# Tuning a nanobody against Cas2

The target is Cas2 from Balneolaceae, a CRISPR-associated endoribonuclease.

Target sequence: MWVIVMFDLPVDTKAAIKEANDFRIRIKKDGFMMMQLSVYSRHCPSRENADVHERRIKKILPPDGEVRIMRITDKQFGKMKIFHGKRRKATEKAPKQLQMF

Starting nanobody: QVQLVESGGGSAQPGGSLRLSCAVSGSNFLIDSLGWFRQAPGKQRELVARISKLFGSTNYADSVKGRFTISRDNGWNTVYLQSNSLKPEDSAVYYCNVVAYDLDLGELTSYWGQGTQVTVSS

The site spans the target's strand residues F7, D8, M34 and Y40, loop residues L9, V11, D12, L37 and S38, and helical residues I17, A20, N21, R24 and K28. Numbering is sequential along each chain, not by antibody convention.

All structures and binding effects here are computed, not measured. Each design modifies the baseline, the best design so far. Replaced residues belong to the binder, and their contact partners to the target.

## R50I and L108P

R50 in CDR2 packs against V11 and forms a salt bridge with D12. L108 in CDR3 lies against N21 and R24, its backbone hydrogen-bonding to N21. Do R50I and L108P strengthen or weaken the predicted complex?

They weaken it greatly, leaving no reliable pose. Isoleucine cannot pair with D12 and proline lacks a backbone hydrogen-bond donor, so either could be responsible.

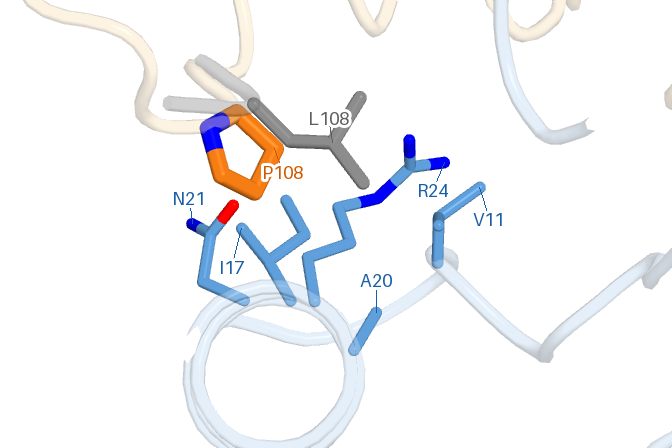
L108P overlaid on the baseline pose near target N21 and R24, with the old side chain gray, the new orange and target residues blue. The close-ups each come from a single predicted structure, whose polar contacts are dashed; the text goes by what most predictions agree on, which may be fewer bonds.

## D32P, N59H and L108Y

D32 in CDR1 pairs with R24, N59 in CDR2 grazes D12, and L108 rests on the helix. What is the expected affinity change?

A large decrease, with no trustworthy pose. The removed charge, proline's rigidity or tyrosine's bulk might each contribute.

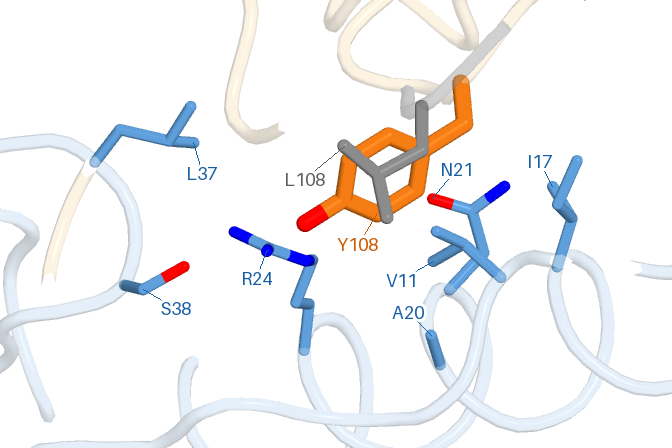
L108Y overlaid on the baseline pose near target N21, R24 and L37.

## F55W, S57R and N59Y

In CDR2, F55 packs against M6, F7, D8, E66 and R68, S57 hydrogen-bonds to D8, and N59 skims D12. Should we expect these replacements to boost binding?

No, expect little change. W55 keeps the same partners, R57 trades the D8 bond for an E66 salt bridge, and Y59 makes no lasting contact. Binder L54 leaves S38. Gains and losses may cancel.

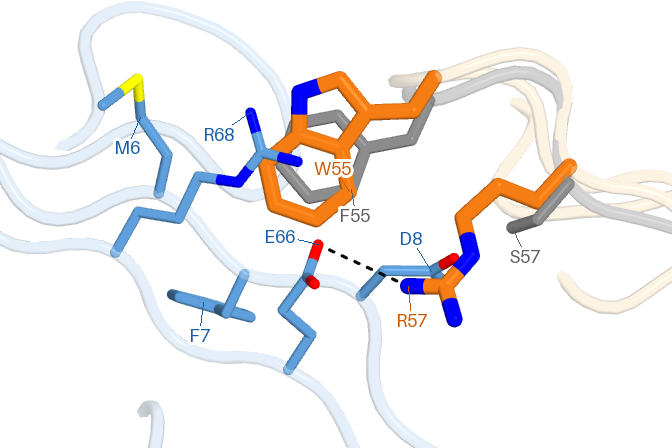
F55W and S57R beside target F7, D8, E66 and R68.

## G106Q, T109V and S110A

In CDR3, G106 brushes K28, S110 brushes I17, and T109 has no stable partner. Is the modelled complex strengthened or weakened?

Strengthened, and this becomes the baseline. The contacts remain as sparse as before and do not explain the gain.

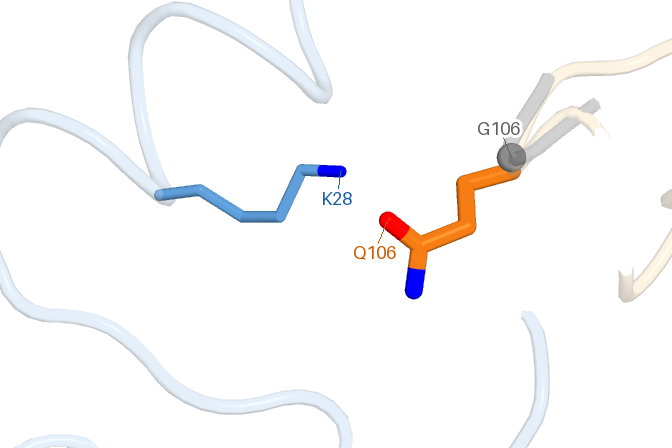
G106Q beside target K28.

## R50D, S52R and V99I

R50 holds V11 and D12, S52 in CDR2 hydrogen-bonds to D8, and V99 in CDR3 packs against V11. How is affinity expected to change?

It decreases. R52 bridges to D8 and bonds to the L9 backbone, I99 retains V11, and binder Y101 gains R24. But D50 hardly reaches D12, and swapping an opposite charge for a like one probably outweighs those additions.

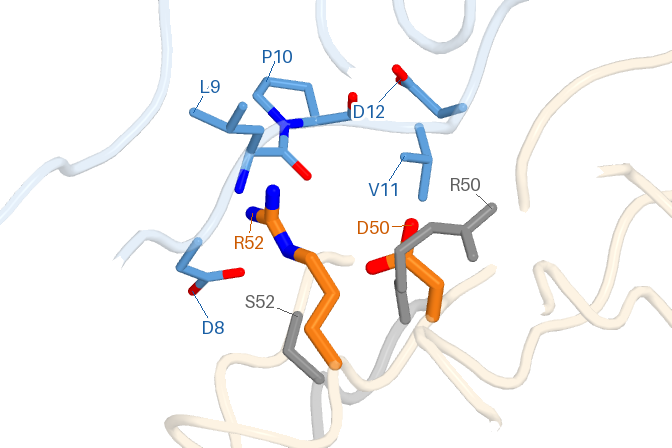
S52R and R50D beside target D8, L9, V11 and D12.

## L30R, I31L and S57N

In CDR1, L30 packs against L37 and I31 grazes it, while CDR2's S57 bonds to D8. Are these replacements likely to boost binding?

No, expect a decline. All keep their contacts, but binder D32 loses its R24 salt bridge. Arginine may also be a poor neighbor for nonpolar L37.

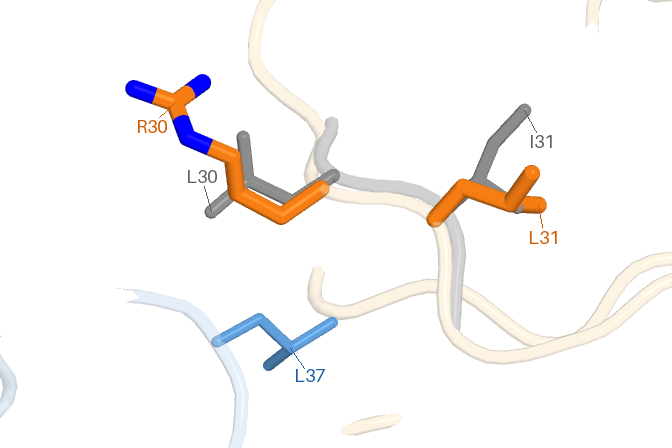
L30R and I31L beside target L37.

## S52D, Y101P and Q106K

S52 bonds to D8. In CDR3, Y101 covers M34 and L37, and Q106 skims K28. Do the replacements strengthen or weaken the predicted complex?

They weaken it sharply. D52 puts negative charge beside D8, P101 loses M34, and K106 remains peripheral. Despite new contacts with N21 and S38, binder R50 loses its salt bridge, and binder L30 and L47 lose their packing. Repulsion and the missing ring are both plausible causes.

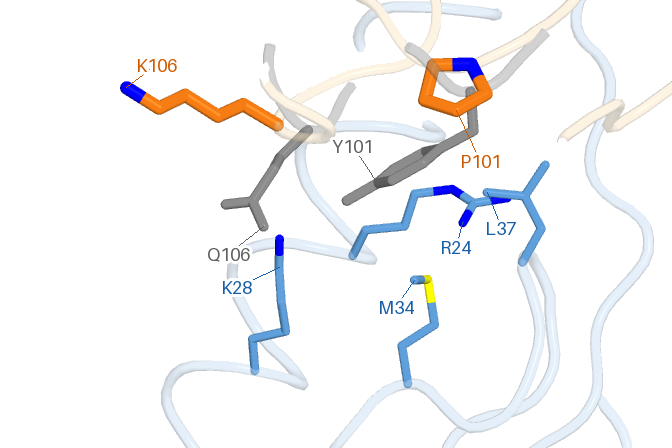
Y101P and Q106K near target R24, K28, M34 and L37.

## L30F, F55Q and S57P

L30 meets L37, F55 lies against M6, F7, D8 and R68, and S57 bonds to D8. What affinity change is expected?

A decrease. F30 keeps L37, but Q55 only brushes D8 and P57 has no lasting partner. The pose shifts, breaking binder D32's salt bridge and the framework's packing on D12. Losing both the ring and the hydroxyl probably loosens CDR2.

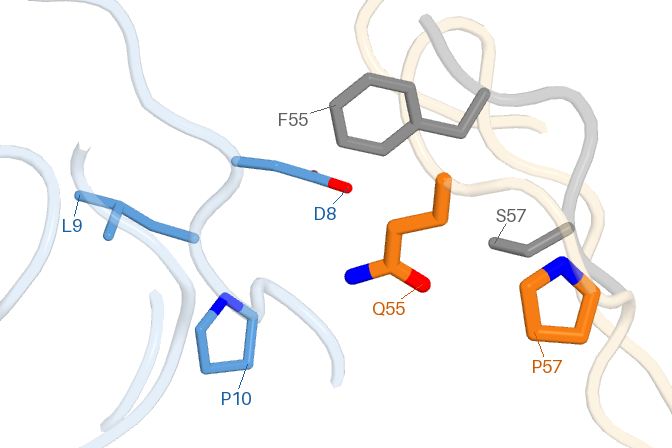
F55Q and S57P near target D8, L9 and P10, with the old binder overlaid on the new pose.

## S52K, S57R and E107K

S52 and S57 both hydrogen-bond to D8, and E107 in CDR3 grazes N21. Should we expect a boost in binding?

Yes, a boost is likely, and this becomes the baseline. K52 forms a salt bridge with D8 and bonds to the L9 backbone. R57 bridges to D8 and E66, although it approaches like-charged R68, and K107 still only grazes N21. Binder L54 moves from S38 and V39 to D8, and Y101 gains R24 as D32 releases it. Positive charge around acidic D8 probably helps, though no replacement is tested alone.

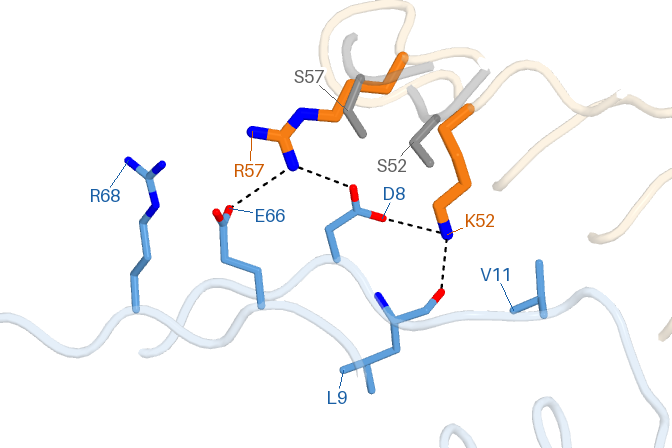
S57R and S52K beside target D8, L9, E66 and R68.

## L30I, D32S and D104E

L30 packs against L37, D32 now just brushes V11, L37 and S38, and D104 in CDR3 has no stable partner. Is the modelled complex strengthened or weakened?

Weakened. I30 retains L37, S32 skims it, E104 stays unengaged, and binder V99 gains I17. These contacts offer no clear explanation.

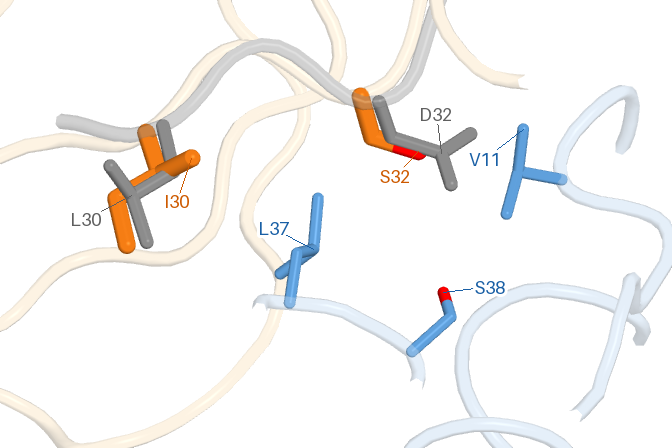
L30I and D32S beside target V11, L37 and S38.

## L30I, S33P and K52R

L30 meets L37, S33 in CDR1 grazes V11, and K52 engages D8 and the L9 backbone. What is the expected affinity change?

A large decrease. I30 and R52 keep those partners, P33 packs against V11, and binder Q106 bonds to K28. However, binder R50 loses V11 and L54 loses D8. Proline or the larger arginine may displace neighbors.

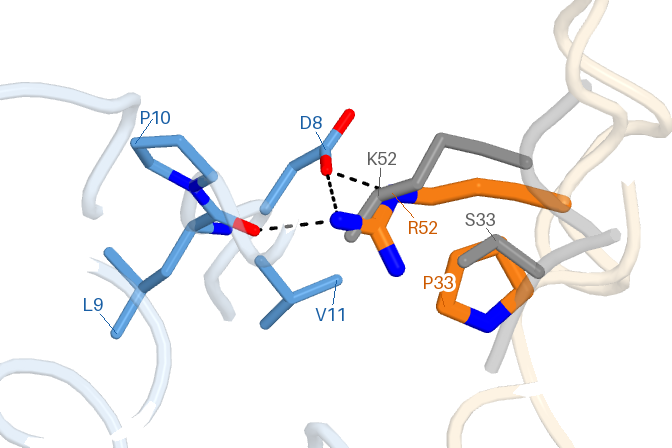
K52R and S33P beside target D8, L9 and V11.

## K107I and L108Y

K107 skims N21, while L108 packs against R24 and bonds to N21 through its backbone. Should we expect tighter binding?

No, expect a steep decline. Yet I107 packs against N21, and Y108 keeps the backbone bond, meets A20, N21 and L37, and hydrogen-bonds to S38. Tyrosine gives up R24 packing, so leucine's fit may matter more than extra contacts.

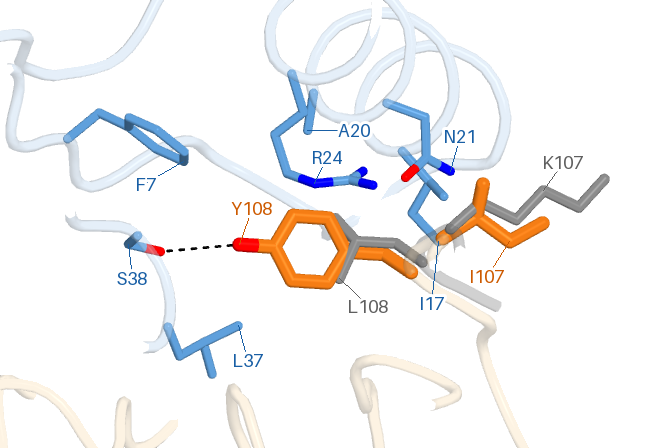
L108Y and K107I beside target A20, N21, R24, L37 and S38.

## L30I, D32N and L108Q

L30 rests on L37, D32 brushes V11, L37 and S38, and L108 engages N21 and R24. Do these replacements strengthen or weaken the predicted complex?

They weaken it greatly. I30 and N32 change little, and Q108 keeps leucine's contacts while adding a hydrogen bond to R24. Binder R50 loses V11, and R57 loses E66. Proline, tyrosine and glutamine at 108 all accompany large predicted losses, suggesting a preference for a moderately sized aliphatic side chain.

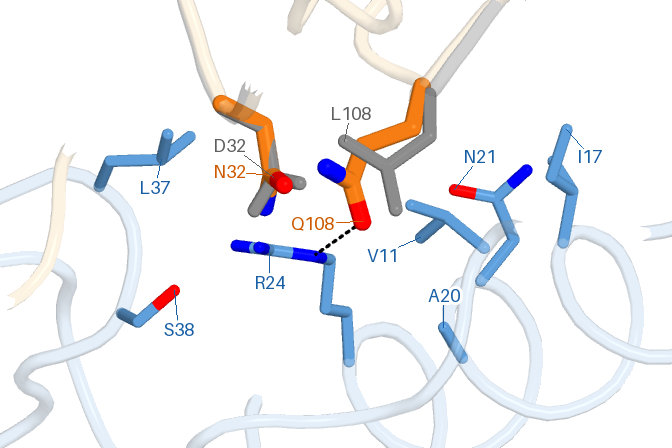
L108Q and D32N near target N21, R24 and L37, with the old binder overlaid on the new pose.

## L30V, R50Q and V99A

L30 packs against L37, R50 and V99 against V11, and R50 also pairs with D12. How is affinity expected to change?

It decreases. V30 and A99 keep their partners, but Q50 only grazes V11 and D12. As with isoleucine and aspartate at 50, the missing salt bridge is a likely cause.

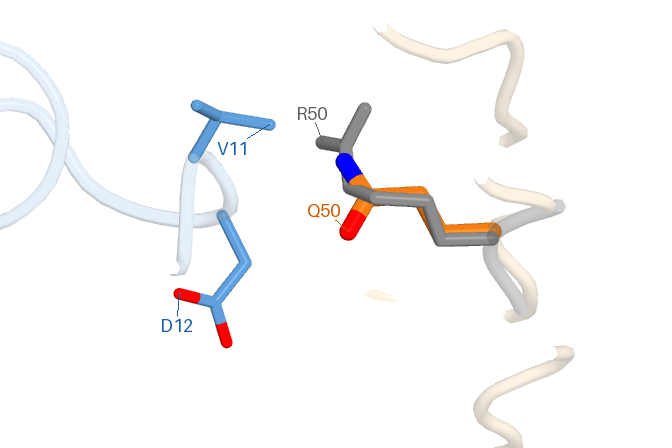
R50Q beside target V11 and D12.

## D102I, Q106G and K107R

In CDR3, D102 has no lasting contact, Q106 brushes K28, and K107 brushes N21. Is a boost in binding likely?

No, expect about the same. G106 makes a backbone hydrogen bond to K28, while I102 and R107 remain peripheral. This edge of the loop appears tolerant.

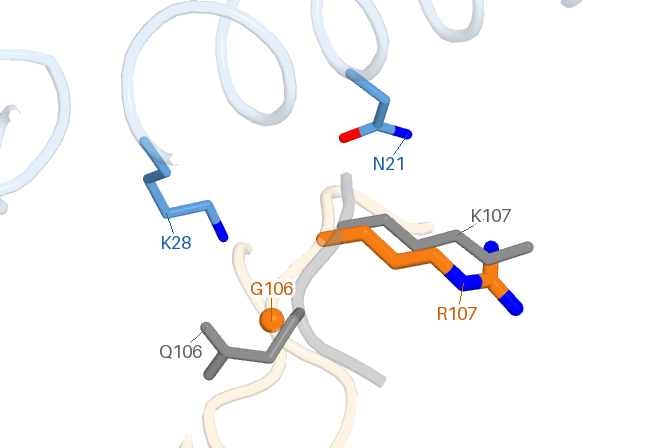
Q106G and K107R near target N21 and K28, with the old binder overlaid on the new pose.

## L54D and D102P

L54 in CDR2 packs against D8, and D102 has no stable partner. Is the modelled complex strengthened or weakened?

Strengthened, and both replacements are kept. D54 hydrogen-bonds to S38, while P102 makes no steady contact. Binder R57 leaves E66 and R68, and Y101 leaves R24. The new bond may help, or proline may stiffen CDR3.

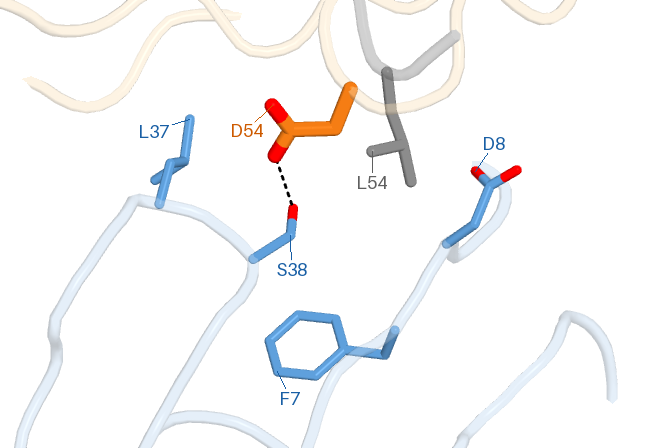
L54D beside target F7, D8, L37 and S38.

## The resulting design

The best design combines S52K, L54D, S57R, D102P, G106Q, E107K, T109V and S110A. Its predicted binding is far better than the start's, with a confidently modelled interface.

Final sequence: QVQLVESGGGSAQPGGSLRLSCAVSGSNFLIDSLGWFRQAPGKQRELVARIKKDFGRTNYADSVKGRFTISRDNGWNTVYLQSNSLKPEDSAVYYCNVVAYPLDLQKLVAYWGQGTQVTVSS

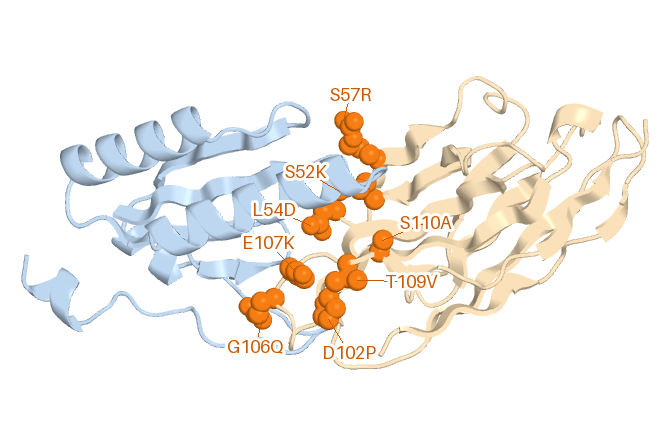
The final complex, with the target pale blue, the binder pale orange and changed side chains as orange spheres.

## What this target wants

The predictions favor positive charge facing the target's acidic residues: binder R50 at D12, and K52 and R57 at D8. Lysine fares better than arginine at 52, although other replacements blur that comparison. Binder D54 adds a hydrogen bond to target S38.

They also favor nonpolar packing, with binder L30 and Y101 on target L37, Y101 on M34, V99 on V11, and L108 on N21 and R24. An aromatic ring at binder 55 lies against target D8, while framework F37 and L47 flank target D12.

The predictions argue against replacing binder R50 or L108, putting an acid at 52, or placing proline at 32, 33, 57 or 101. Because replacements come in groups, these preferences remain inferences, and extra contacts alone do not ensure better predicted binding.